# Side-chain swaps in a nanobody against a CdiI-domain protein

A surface that mixes charged and nonpolar groups poses a chemical problem: a binder must displace water from both, and compensate for the polar interactions it removes. Our site, on a CdiI immunity protein domain-containing protein from Micromonosporaceae, spreads such a mixture across helices and loops. All structures and outcomes here are computed, not measured.

Target sequence: MRDTGRWRDCEPDALLARWSGFVESCIRGYKGDAEDYFNDLTARDGLERAMRESALAHFPELDDLRRAVLEIDEEFRRILRTDAFPRAPMDEWWNRGIVSYAGARLVEELSQTYGINIDLV

Starting nanobody: QVQLQESGGGLVQPGGSLRLSCAASGFTIGDYSMSWVRQAPGEGREWVSSIFRLNGITYYADSVKGRFTIARDNVKNTLYLLMDSLKSDDTAVYYCARINDKGERESWGQGTQVTVSS

A model of the two together, with the target as the first chain:
Amino acid sequence: MRDTGRWRDCEPDALLARWSGFVESCIRGYKGDAEDYFNDLTARDGLERAMRESALAHFPELDDLRRAVLEIDEEFRRILRTDAFPRAPMDEWWNRGIVSYAGARLVEELSQTYGINIDLV
Amino acid sequence: QVQLQESGGGLVQPGGSLRLSCAASGFTIGDYSMSWVRQAPGEGREWVSSIFRLNGITYYADSVKGRFTIARDNVKNTLYLLMDSLKSDDTAVYYCARINDKGERESWGQGTQVTVSS
């Protein structure tokens, strides 16, 4: 008997998988629209909360989670145009930037709705 | 069709070592992030470790960090879990899972039993 179940949770491992998957899709050329893009970014918000909560408890495990997040972050930063949304100065760096290239749906919506032009791939 | 087949489990004494294998077919293992999860009798599934497609970045549950190593071999299309310093708490059925782009874990195999007992 094959187990084909799927599940979602908000634990750090699941948030890392979501963040890693999003960053990889951006590297290939993000195919979703702006709503999809900003919804996918929330994984990084969740990781930030998890890291902050663990730091308050002074758990040694924080270093490994932070290491993994920083490794993924480094790849995202390579393709991110910073400060694309300057009117939200209290947002974190991943929310203030935008990928420098994407697929047609995101490119068109950024241009028409936000006045932001990025490369089409 | 996607298939995952776990093997390498067995009976081992505390402090012992095992290497679990997960042979993948129907997809290329290097194109996906992968996880090991485990389930003890009467318990829910517990995440053990992941290896992400992005640069092979790894992450471990606190209970296994420093004792377990996740790895993959793209030539053999196989995921591994190298387990050292095994404890009775590690007794479980171990499953591998593929992670989709939404971060959801998909498992298709029957698992492999690891029993740590003196």

Numbering runs sequentially along each chain, without an antibody scheme. Each candidate makes one swap in the incumbent, the best nanobody so far.

## Phe52→Tyr

Phe52, in the binder's CDR2 loop, rests against target Leu16, Ala17 and Ser20. Swapping it for tyrosine is predicted to be beneficial, and this candidate becomes the incumbent. The ring keeps its contacts and adds a hydrogen bond to target Asp13, the likely source of the gain. Binder Leu54 also gains a backbone hydrogen bond to target Ser20.

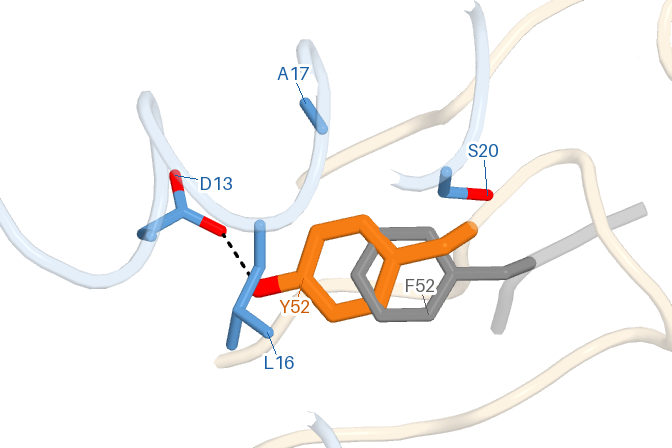
Phe52→Tyr beside target Asp13, Leu16, Ala17 and Ser20, with the old side chain gray, the new orange and the target blue. Dashes in these pictures mark polar contacts in a single prediction; the description keeps to bonds found in a majority of the models.

## Leu54→Asp

Leu54, in CDR2, touches target Ser20, Val23, Glu24, Ile72 and Glu75. With aspartate, predicted affinity falls sharply, and leucine stays. No reliable binding mode emerges, but burying a carboxylate among nonpolar and acidic neighbours is probably costly.

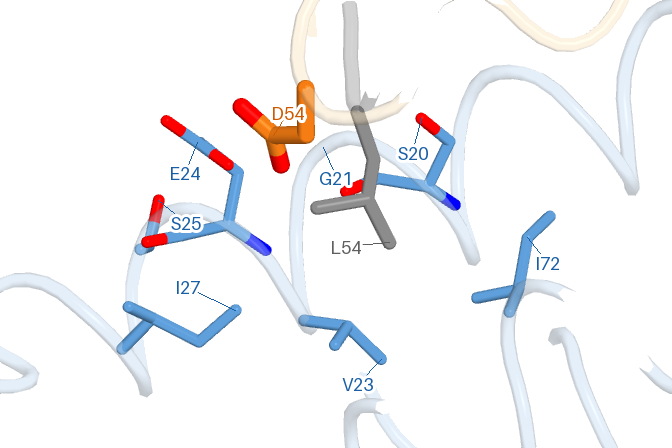
Leu54→Asp overlaid on the incumbent's pose, near target Val23, Glu24 and Ile72.

## Arg53→Glu

Arg53 of CDR2 lies against target Glu24, close to the like charge of target Arg28. Glutamate is predicted to be strongly deleterious and is dropped. The complex is too uncertain to interpret, though repulsion from Glu24 may outweigh any attraction to Arg28.

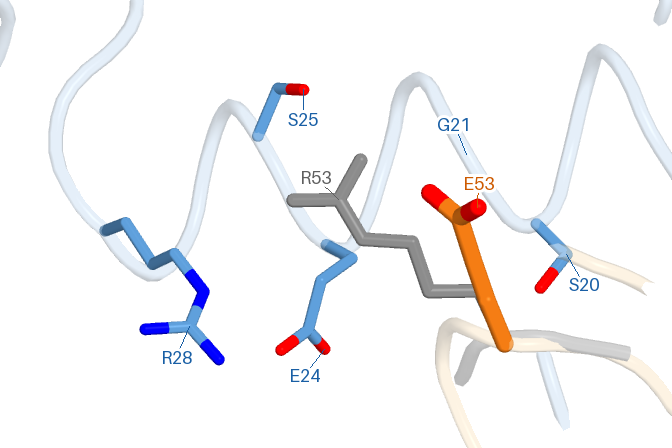
Arg53→Glu overlaid on the incumbent's pose, near target Glu24 and Arg28.

## Leu54→Tyr

Tyrosine replaces the leucine that meets target Val23 and Ile72. Predicted affinity falls steeply, so the incumbent stands. The model cannot place this candidate with confidence; the ring may be too bulky for the space.

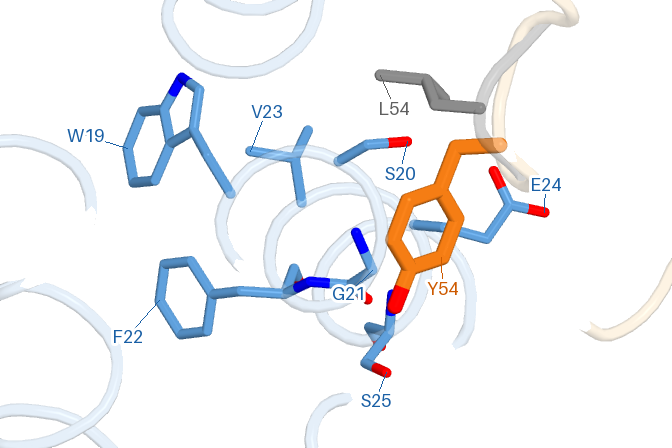
Leu54→Tyr overlaid on the incumbent's pose, near target Ser20, Val23 and Glu24.

## Asn55→Lys

Asn55, in CDR2, hydrogen-bonds to target Glu75. With lysine, predicted affinity rises, and the swap is carried forward. Lys55 lies along Glu75 and forms a salt bridge with it. This pairing apparently outweighs both the nearby positive charge of target Arg78 and looser contact between binder Ile99 and target Ala17.

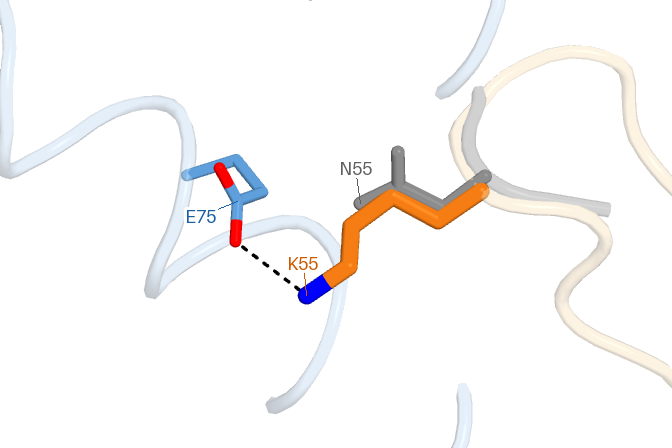
Asn55→Lys beside target Glu75.

## Leu54→Gln

Glutamine puts an amide where leucine contacts target Val23, Glu24 and Ile72. The swap is predicted to be highly deleterious and is discarded. No dependable pose results. Since glutamine is uncharged, polarity alone may be enough to spoil this contact.

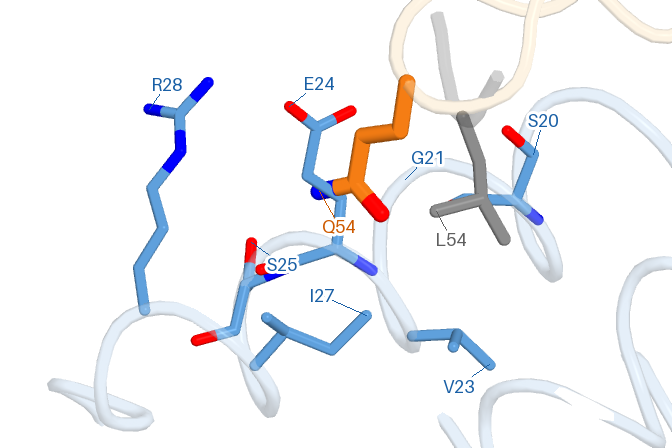
Leu54→Gln overlaid on the incumbent's pose, near target Ser20, Val23 and Glu24.

## Tyr52→Arg

Binder Tyr52 hydrogen-bonds to target Asp13 and covers Leu16, Ala17 and Ser20. Arginine brings a large fall in predicted affinity, so tyrosine remains. The binding geometry is unresolved. Arginine could in principle pair with Asp13, but probably cannot replace the ring's packing against the helix.

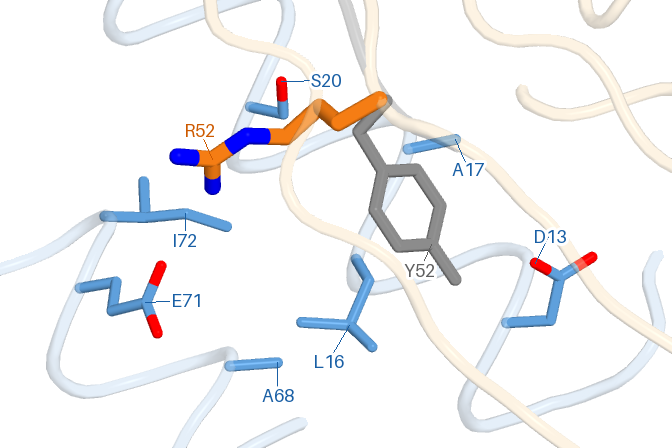
Tyr52→Arg overlaid on the incumbent's pose, near target Asp13, Leu16 and Ala17.

## Ile99→Tyr

Ile99, in CDR3, only grazes target Asp13 and Ala17. Tyrosine is predicted to be beneficial and joins the incumbent. It presses against both residues and hydrogen-bonds to Asp13, suggesting that its longer reach fills a gap.

Neighbouring interactions also rearrange. Binder Ser50 loses its hydrogen bond to Asp13, while binder Tyr52 switches to that residue's backbone. Framework Arg45 gains a salt bridge with target Asp3.

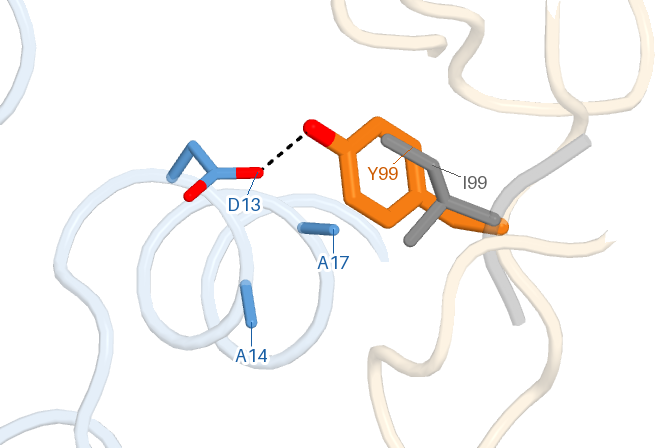
Ile99→Tyr beside target Asp13, Ala14 and Ala17.

## Leu54→Ser

Serine shortens the binder side chain that reaches target Val23, Ile72 and Glu75. Predicted affinity falls far below the incumbent's. Ser54 keeps the backbone bond to target Ser20 and adds hydrogen bonds to Ser20 and Glu24, but the packing disappears. The new bonds, which must compete with water, seem a poor trade for buried nonpolar surface.

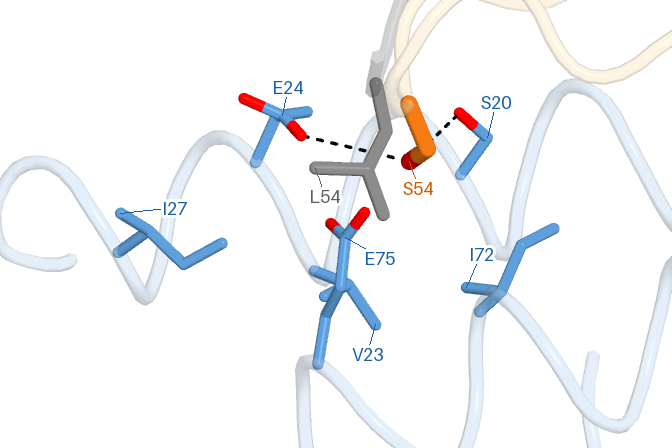
Leu54→Ser among target Ser20, Val23, Glu24 and Ile72.

## Ser107→Arg

Ser107 of CDR3 brushes target Arg2 and Asp3. Arginine is predicted to be neutral, and the incumbent is retained. The new side chain finds no lasting partner, perhaps remaining in solvent. Salt bridges from binder Arg45 to target Asp3 and binder Glu104 to target Arg6 are lost; the contacts do not explain why this carries no clear cost.

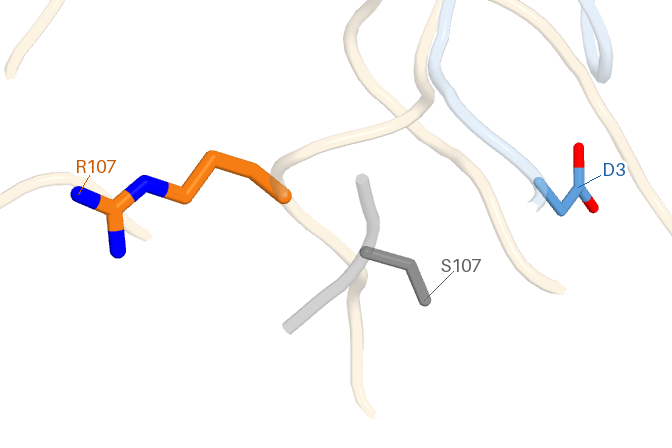
Ser107→Arg beside target Asp3.

## Gly103→Asp

Gly103, in CDR3, makes only glancing contact with target Ala14 and Arg18. Aspartate is predicted to be severely deleterious, and glycine stays. Without a trustworthy pose, the cause is unclear. The loop may need glycine's small size or backbone freedom.

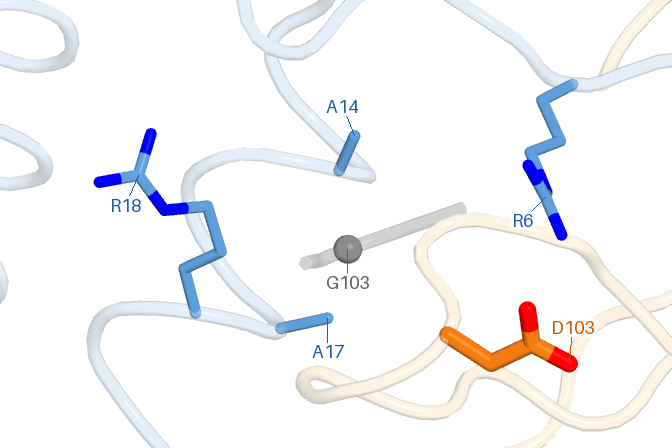
Gly103→Asp overlaid on the incumbent's pose, near target Ala14 and Arg18.

## Tyr52→Phe

This swap removes the hydroxyl through which binder Tyr52 now bonds to the backbone of target Asp13. Predicted affinity falls, so tyrosine is kept. Phenylalanine still covers target Leu16, Ala17 and Ser20, pointing to the hydrogen bond as tyrosine's advantage, although binder Asp62 also loses a bond to target His58.

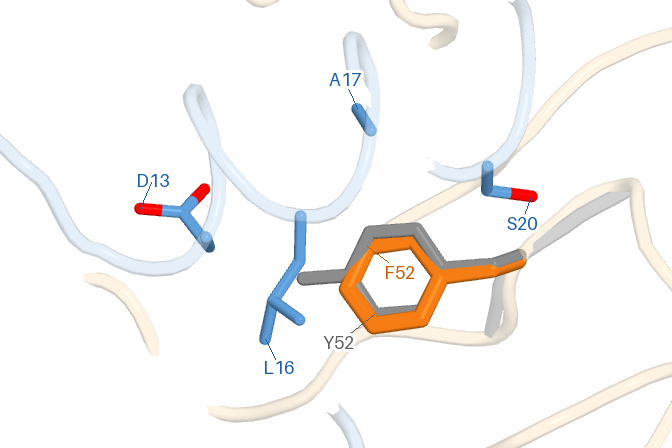
Tyr52→Phe beside target Asp13, Leu16, Ala17 and Ser20.

## Ile57→Tyr

Ile57 of CDR2 nestles against target Ala68, Glu71 and Ile72. Tyrosine is predicted to be deleterious and is not adopted. It retains Glu71 and hydrogen-bonds to target Glu75, but leaves Ala68 and Ile72, suggesting a poorer nonpolar fit. Framework Lys65 also loses its salt bridge with target Asp64.

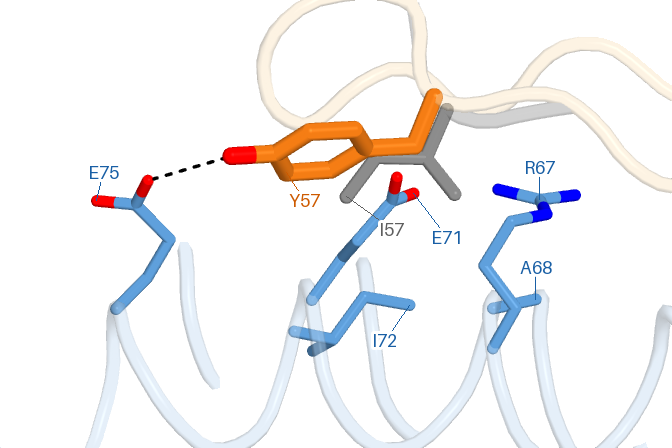
Ile57→Tyr among target Ala68, Glu71, Ile72 and Glu75.

## Leu54→Tyr alongside Lys55 and Tyr99

Tyrosine again replaces the leucine touching target Val23, Glu24 and Ile72, now in a binder carrying Lys55 and Tyr99. Predicted affinity falls heavily, and the incumbent holds. The ring reaches target Ile27 and hydrogen-bonds to Glu75, but loses Val23 and Glu24. The nanobody shifts, and its Lys55 and Ile57 lose some packing, as might be expected from an oversized side chain.

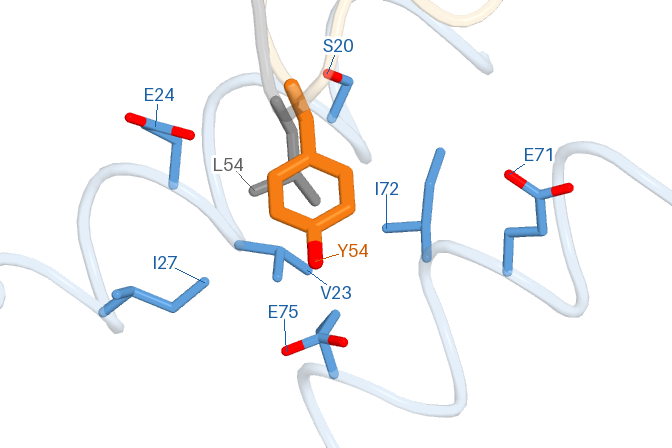
Leu54→Tyr among target Val23, Ile27, Ile72 and Glu75.

## Tyr59→Gln

Tyr59, in CDR2, spans target Pro12, Asp13, Leu16, Asp64 and Leu65. Glutamine is predicted to be strongly deleterious and is set aside. It hydrogen-bonds to the Asp64 backbone but packs only against Leu16 and Asp64, while binder Thr58 and Tyr60 lose backbone bonds to the target. The broad ring probably seats this whole stretch.

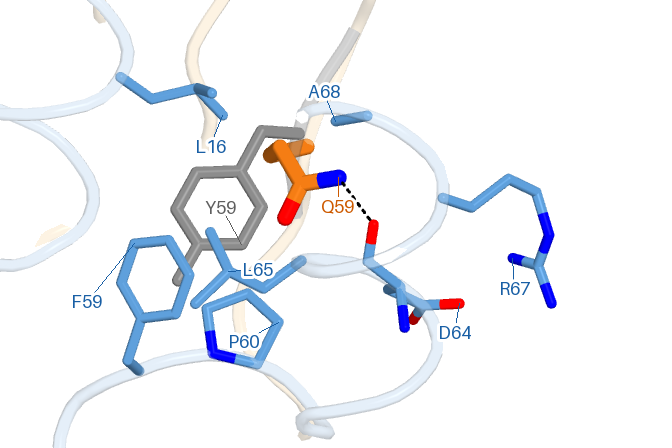
Tyr59→Gln among target Leu16, Asp64, Leu65 and Arg67.

## Leu54→Arg

Arginine introduces a positive charge where leucine touches target Glu24 and Glu75 as well as Val23 and Ile72. The fall in predicted affinity is large, and leucine remains. No convincing complex is modelled. Despite the flanking acids, a long charged group appears ill suited to this nonpolar patch.

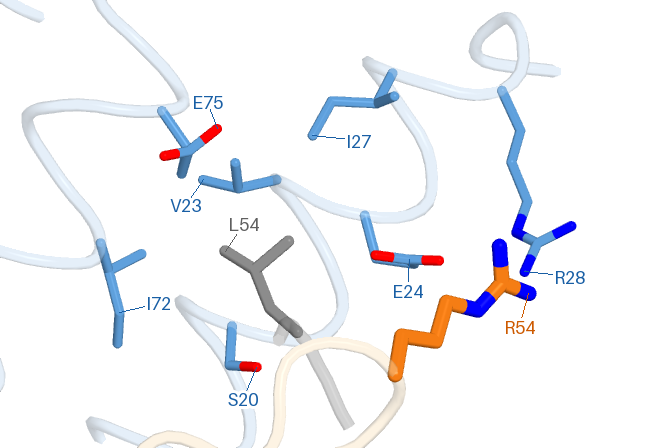
Leu54→Arg overlaid on the incumbent's pose, near target Val23, Glu24, Ile72 and Glu75.

## Tyr99→Val

Binder Tyr99 contacts target Ala17 and Asp13, hydrogen-bonding to the latter. With valine, predicted affinity falls sharply, so tyrosine stays. Valine scarcely reaches Ala17 and is probably too short. Binder Ser50 and Tyr52 regain bonds to the Asp13 side chain, apparently without making up the loss.

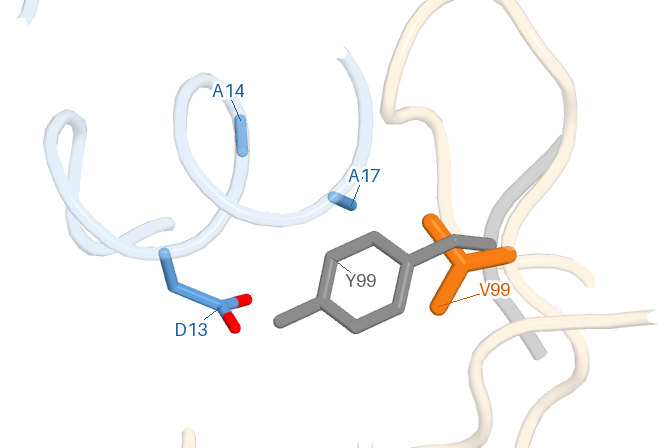
Tyr99→Val beside target Asp13, Ala14 and Ala17.

## Phe52→Tyr, Asn55→Lys and Ile99→Tyr together

The best design carries these three swaps. Its predicted affinity is far above that of the start, and its interface is modelled with confidence.

Final nanobody: QVQLQESGGGLVQPGGSLRLSCAASGFTIGDYSMSWVRQAPGEGREWVSSIYRLKGITYYADSVKGRFTIARDNVKNTLYLLMDSLKSDDTAVYYCARYNDKGERESWGQGTQVTVSS

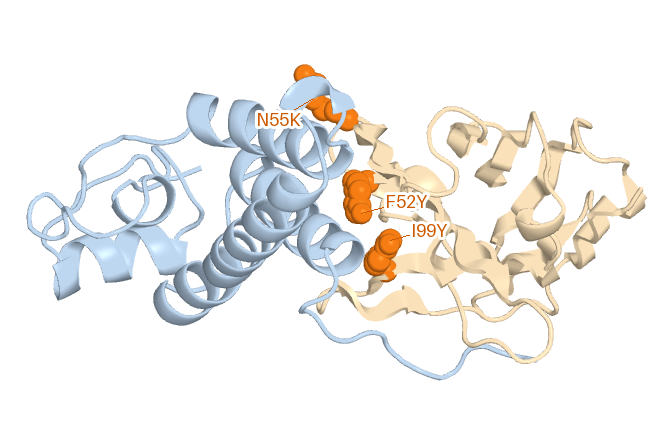
The final complex, with the target pale blue, the binder pale orange and the changed side chains as orange spheres.

## What this target wants

The predictions favor close packing by CDR2. Binder position 54 suits a medium-sized nonpolar side chain: leucine far outperforms every polar, charged or aromatic replacement tried. Ile57 suits the patch at target Ala68 and Ile72, and Tyr59 supplies a broad ring. Tyrosines at binder positions 52 and 99 combine packing with hydrogen bonds to target Asp13.

Around this core, the predictions favor binder Lys55 beside target Glu75, arginine over glutamate at binder position 53, and glycine over aspartate at 103. They disfavor giving up nonpolar contact for an extra hydrogen bond, or placing a charge in the packed core merely because an opposite charge lies nearby.